Substitutions in a minibinder against the ribonuclease P protein component

Target, the ribonuclease P protein component from Ignavibacteria: MKQFGLSTVEKLKRRNEIKKVISFGTTIFSADKKIKAIYFVEENQEKTAVKITPAVFKKLGCAVWRNRIKRLIRESYRLNKHELILKSTRKKKDLKIIFSPQNINEKTNKHVKLDEILPGMLDVINKIKEKI

Starting binder, 73 residues: DEEENEDEGFATFLLNLVQDLIDQGKPREAFILLRGIVQFTASIPEYVTPAQRRRMRRLARAIMKQLKEQQQQ

A model of the two together, with the target as the first chain:
């Protein structure tokens, strides 16, 4: 259902924004080594937003498998975004995050489920929250 | 403002952004982006294909050439 996905404001898809994150962002890893994130933080006194996108490299699996990973990353973020967004607003920080699977591919994780993704996602979200 | 092209793969999408900056005459921004791509993809050595690695080297050479040309103004 639409209310369980990400709103347009929460989607990181503008080319200039993605360039900024890749160019200047900070890379972190989950403790279970299944999720990598690169994030970019800016001060913004007037408006704050947290924008995210999954990035799943083509060599990790076929398009169907990659799209499933992207959906699981988005779902994991949606379930755990509340405290991060509250802190971003309180601290007046704009935040842009790219999440990528690490040590997960179609050959080793053909039928990936949310419980495989969710712990790593929660860990990197909490690490980012601590840094802002 | 264009959306990411998922059919090309994320690595190809990023390398196309480097090329766009070179085409716009912005080699300093292209260098910084290419460096970020190398760092982001380094954690798994096989994230990029041999062809993409060759393309990265070609892009790096084009960036250096453009930087040199702009410094000789």

Two binder helices cover a hydrophobic target patch formed by Ile18, Ile22, Ile38, Ala55 and Phe57, bordered by basic residues such as Lys13, Arg15, Lys19 and Lys36. All structures and binding effects here are computed, not measured. Each design makes substitutions in the parent, the best binder so far.

1. Problem: Binder Ser43 hydrogen-bonds to target Lys36, while Glu2 and Glu46 graze target Lys13 and Lys59. Is the Glu2Asn, Ser43Ala, Glu46Gln variant worth synthesizing for tighter binding? Solution: Probably not; predicted binding is about unchanged, and the parent stays. Ala43 loses the hydrogen bond and none of the new residues makes a firm contact, which suggests that the bond is dispensable.

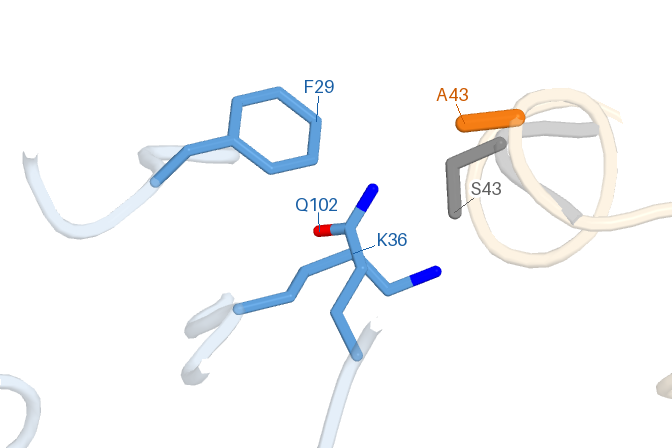
Ser43Ala, with the old side chain gray, the new one orange, and target Phe29, Lys36 and Gln102 blue. Throughout, dashed lines are the polar contacts of just the one model drawn; the discussion ignores those that don't recur across predictions.

2. Problem: Phe10, in the binder's first helix, rests against target Ala55 and Phe57. Does Phe10Leu sacrifice binding strength? Solution: Yes, the predicted loss is large. Leucine keeps both partners, though binder Thr49 leaves target Lys59. The smaller side chain may fill the patch less well than a ring.

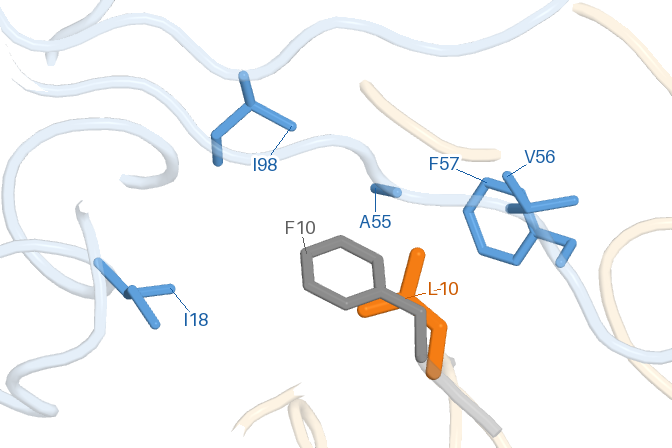
Phe10Leu among target Ile18, Ala55, Phe57 and Ile98.

3. Problem: Pro27, in the binder's second helix, has no lasting target contact. Weaker or stronger: the binder with Pro27Ala? Solution: Neither, by prediction. Alanine also stays clear of the target, so the position probably matters little to the interface.

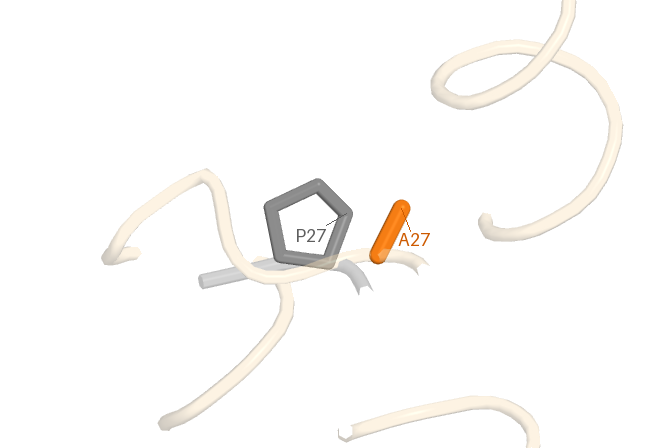
Pro27Ala, with no target residue close enough to draw.

4. Problem: Binder Phe40 lies against target Ile22, Lys36, Ile38 and Phe57. Binder Tyr47 meets target Phe57, Leu60 and the Pro101 backbone, while binder Thr12 has no steady partner. Do Thr12Asp, Phe40Leu and Tyr47Glu hurt binding? Solution: Yes, they hurt predicted binding. Leu40 loses target Ile22, Glu47 trades target Leu60 and Pro101 for a salt bridge with Lys36, and binder Ile44 leaves target Gln102. Reduced aromatic packing is a plausible cause, but no substitution is isolated.

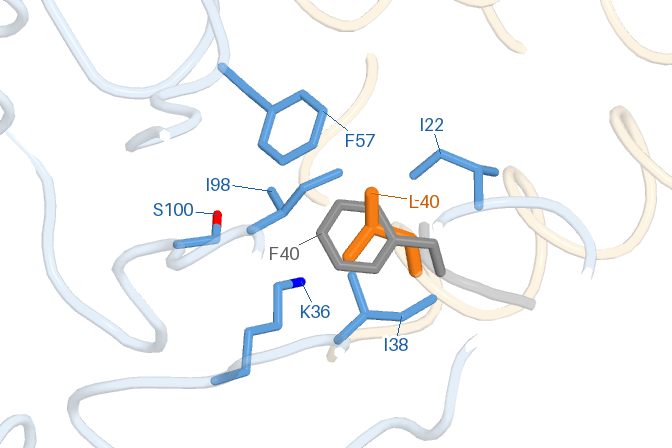
Phe40Leu among target Ile22, Lys36, Ile38 and Phe57.

5. Problem: Binder Phe10 contacts target Ala55 and Phe57. How does binding shift, if at all, with Phe10Asn? Solution: Modelled binding shifts sharply downward. Asparagine loses both contacts and only brushes target Lys58. Together with the leucine result, this suggests a need for a large hydrophobic ring.

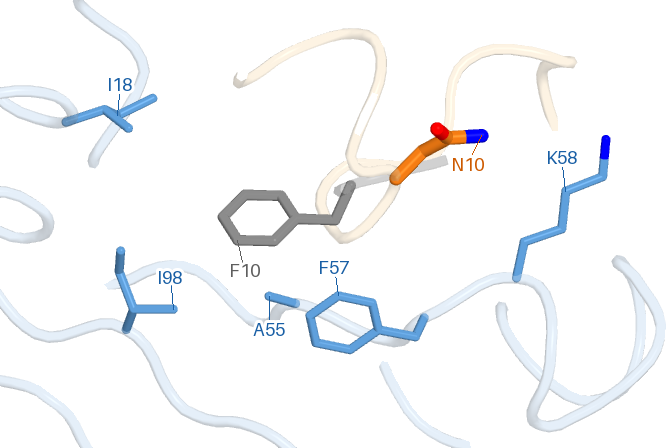
Phe10Asn near target Ala55, Phe57 and Lys58.

6. Problem: Leu33, in the binder's second helix, sits against target Lys19 and Ile22, while binder Glu2 and Glu6 skim target Lys13 and Lys70. Is combining Glu2Tyr, Glu6Gln and Leu33Ser expected to enhance or reduce affinity? Solution: It is expected to reduce it. Tyr2 pairs backbones with target Lys13 and covers Ile18, Gln6 remains marginal, and Ser33 hydrogen-bonds to target Ser23. Binder Asp1 and Glu29 also gain contacts. Losing leucine's packing may outweigh these gains, though the effects cannot be separated.

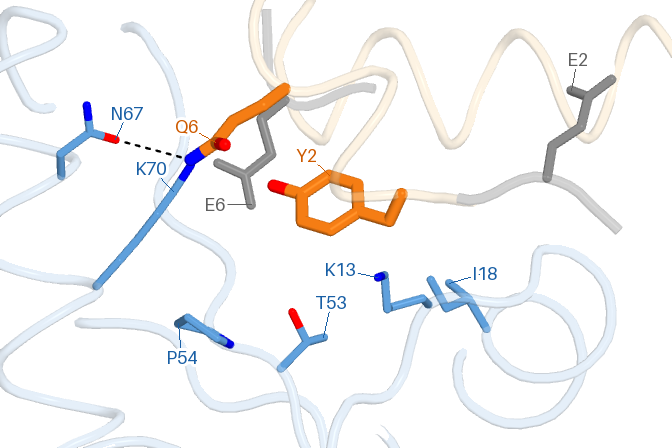
Glu2Tyr and Glu6Gln near target Lys13, Ile18 and Lys70, with the old binder overlaid on the new pose.

7. Problem: Glu2, in the binder's N-terminal tail, lightly touches target Lys13. Is Glu2Asp worth making for tighter binding? Solution: Probably not; computed binding looks unchanged. The shorter acid finds no steady partner, but there is apparently little to lose.

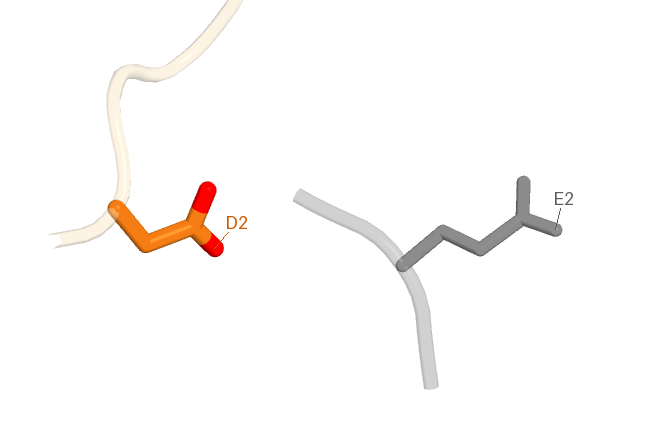
Glu2Asp, with the old binder overlaid on the new pose and no target residue near enough to draw.

8. Problem: Binder Glu6 just reaches target Lys70. Does Glu6Asp sacrifice binding strength? Solution: No, predicted strength is preserved, and the starting binder remains the parent. Asp6 forms a salt bridge with that lysine, whose benefit may be offset by the cost of shedding water.

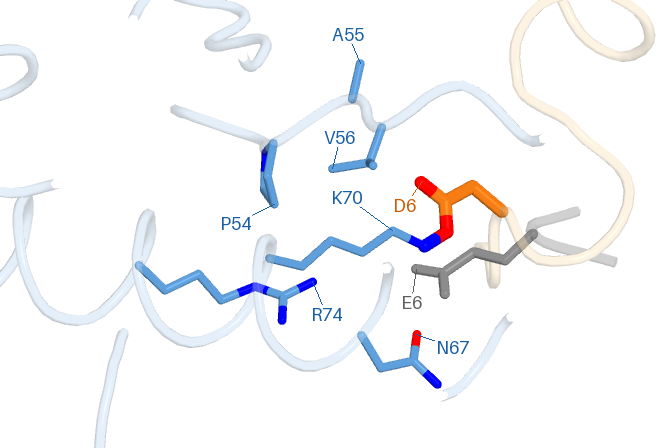
Glu6Asp near target Asn67, Lys70 and Arg74.

9. Problem: Ala11, in the binder's first helix, touches target Phe57. Weaker or stronger: the binder with Ala11Leu? Solution: Stronger, by prediction, and this design becomes the parent. Leu11 itself holds no steady target contact. Binder Asp7 gains a backbone hydrogen bond with target Lys58, while binder Ile44 loses target Gln102. These contacts do not clearly explain the gain.

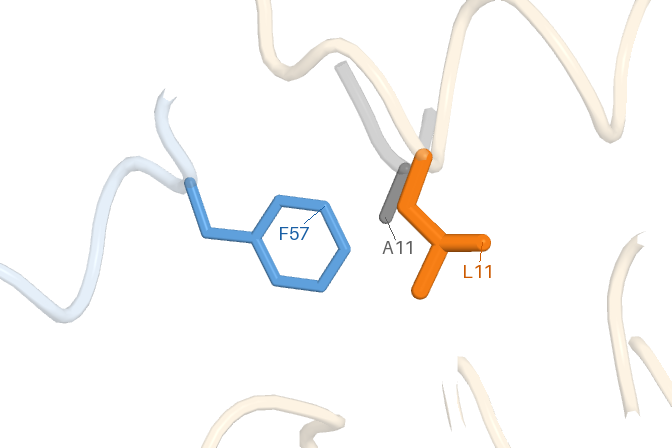
Ala11Leu beside target Phe57.

10. Problem: Binder Glu2 now forms a salt bridge with target Lys13. Binder Leu17 lies along target Arg15 and Lys19, and binder Phe40 meets target Ile22, Lys36, Ile38, Phe57 and Ser100. Do Glu2Pro, Leu17Asn and Phe40Leu hurt binding? Solution: Yes, predicted binding suffers badly. Pro2 loses the salt bridge, while Asn17 keeps its partners and adds a hydrogen bond to target Arg15. Leu40 retains only target Phe57 and the backbone bond to Lys36. That thinner packing is a likely contributor, although Phe40Leu is not tested alone.

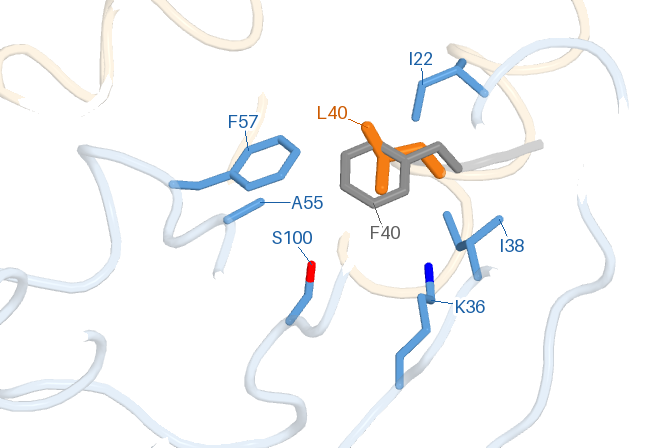
Phe40Leu among target Ile22, Ile38, Phe57 and Ser100.

11. Problem: Binder Asp7 has a backbone hydrogen bond with target Lys58. How does binding shift, if at all, with Asp7Lys? Solution: It shows no real shift in the prediction. Lys7 only grazes that residue, suggesting that neither the bond nor the negative charge is essential here.

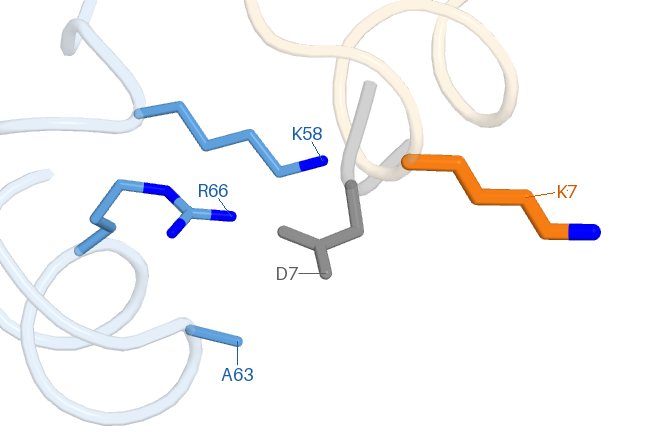
Asp7Lys near target Lys58, Ala63 and Arg66.

12. Problem: Binder Glu2 pairs its charge with target Lys13. Is Glu2Arg expected to enhance or reduce affinity? Solution: It is expected to do neither. Arg2 lies against target Arg15, where packing may compensate for the repulsion between like charges.

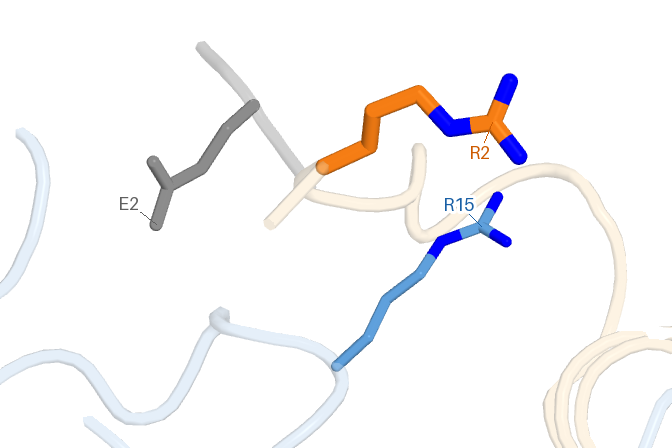
Glu2Arg beside target Arg15, with the old binder overlaid on the new pose.

13. Problem: Gly36 and Ile37, in the binder's second helix, skim target Ile22, and binder Glu6 skims target Lys70. Is the Glu6Pro, Gly36His, Ile37Leu variant worth synthesizing? Solution: No, it is predicted to bind far worse. Its placement is too uncertain for contacts to be read. Histidine might crowd the space that glycine leaves, but either of the other substitutions could be responsible.

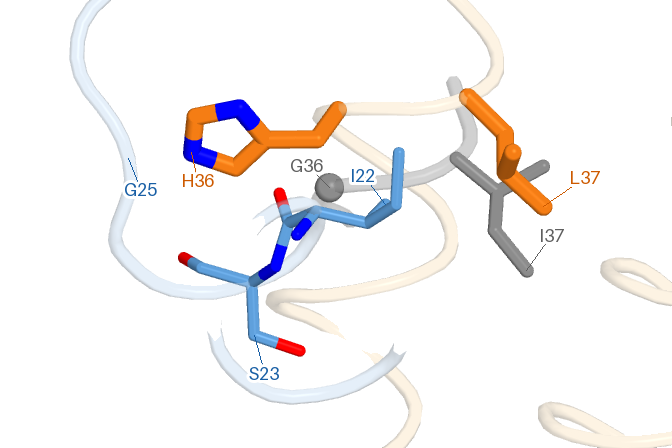
Gly36His and Ile37Leu near target Ile22, Ser23 and Gly25.

14. Problem: Binder Glu3 and Glu4 lack steady partners in the parent, and Glu6 brushes target Lys70. Do Glu3Asp, Glu4Ala and Glu6Gln sacrifice binding strength? Solution: No, modelled strength is preserved. Asp3 and Ala4 remain free, and Gln6 grazes target Arg66 and Lys70. These loosely engaged acids seem to contribute little.

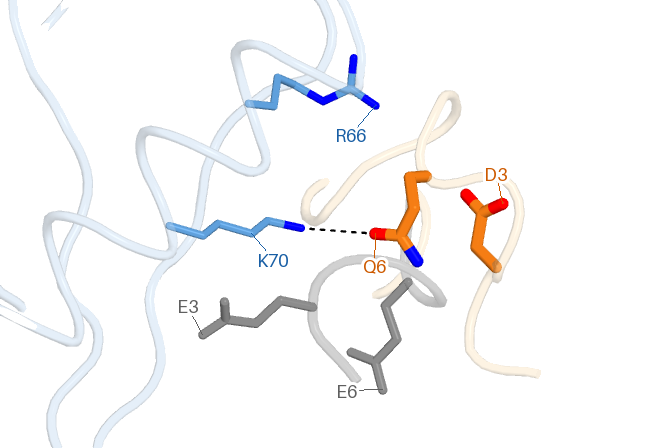
Glu6Gln and Glu3Asp with target Arg66 and Lys70, the old binder overlaid on the new pose.

15. Problem: Binder Glu4 is unengaged, Asp7 has its backbone bond with target Lys58, and binder Asp20 forms a salt bridge with target Arg15. Weaker or stronger: the binder with Glu4Tyr, Asp7Lys and Asp20Glu? Solution: Stronger, by prediction, and all three pass into the new parent. Tyr4 pairs backbones with target Lys13 and rests on Ile18, while Lys7 and Glu20 keep their predecessors' bonds. Binder Glu2 and Glu6 gain salt bridges with target Arg15 and Arg74, though binder Leu17 loses target Lys19. Since Asp7Lys alone is neutral, anchoring of the tail by Tyr4 is a plausible but unproven explanation.

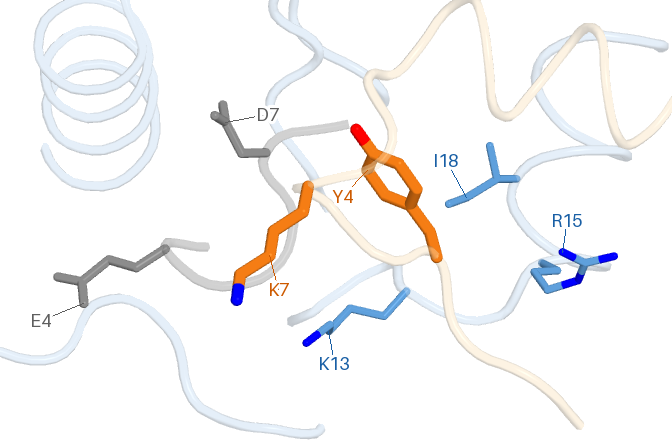
Glu4Tyr and Asp7Lys with target Lys13, Arg15 and Ile18, the old binder overlaid on the new pose.

16. Problem: Glu8, in the binder's tail, makes glancing contact with target Lys58. Does Glu8Met hurt binding? Solution: Yes, predicted binding weakens. Met8 finds no steady partner. Binder Tyr4 and Leu17 gain packing, but binder Glu6, Lys7 and Phe10 lose interactions with target Lys70, Lys58 and Ile22, respectively. The acid may help position the tail along this basic surface.

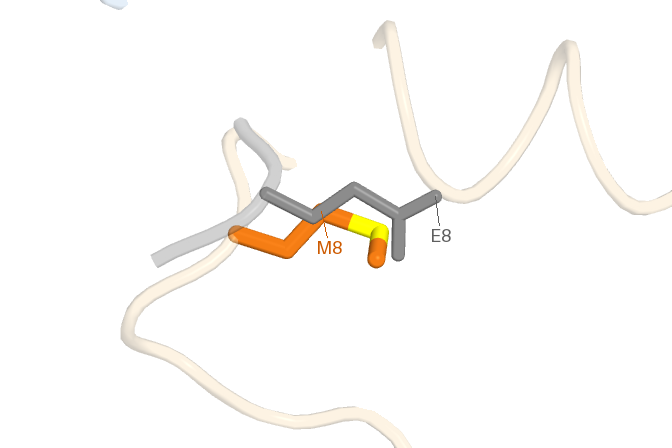
Glu8Met, with no target residue close enough to draw.

The best binder is design 15, carrying Glu4Tyr, Asp7Lys, Ala11Leu and Asp20Glu. It is predicted to bind far better than the start, with a confidently modelled interface in which its Leu11 does contact target Phe57.

Final binder: DEEYNEKEGFLTFLLNLVQELIDQGKPREAFILLRGIVQFTASIPEYVTPAQRRRMRRLARAIMKQLKEQQQQ

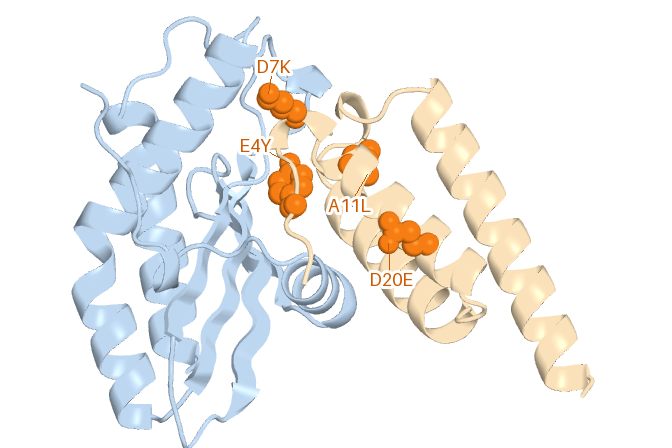
The final complex, with the target pale blue, the binder pale orange, and side chains that differ from the start as orange spheres.

The predictions favor a hydrophobic center with an aromatic ring at binder position 10 and, less certainly, at 40. They favor leucine over alanine at 11, and grouped substitutions suggest keeping Leu33 and Tyr47. At the rim, they favor a tail held along the target, with Tyr4 against target Ile18, an acid retained at binder position 8, and acids facing target Arg15, Lys19, Lys70 and Arg74, though an added salt bridge need not help. Binder positions 2 and 27 tolerate the single substitutions tried. The changes to avoid are shrinking Phe10, placing methionine at 8, combinations that thin the packing at 33 or 40, and Glu6Pro together with Gly36His and Ile37Leu.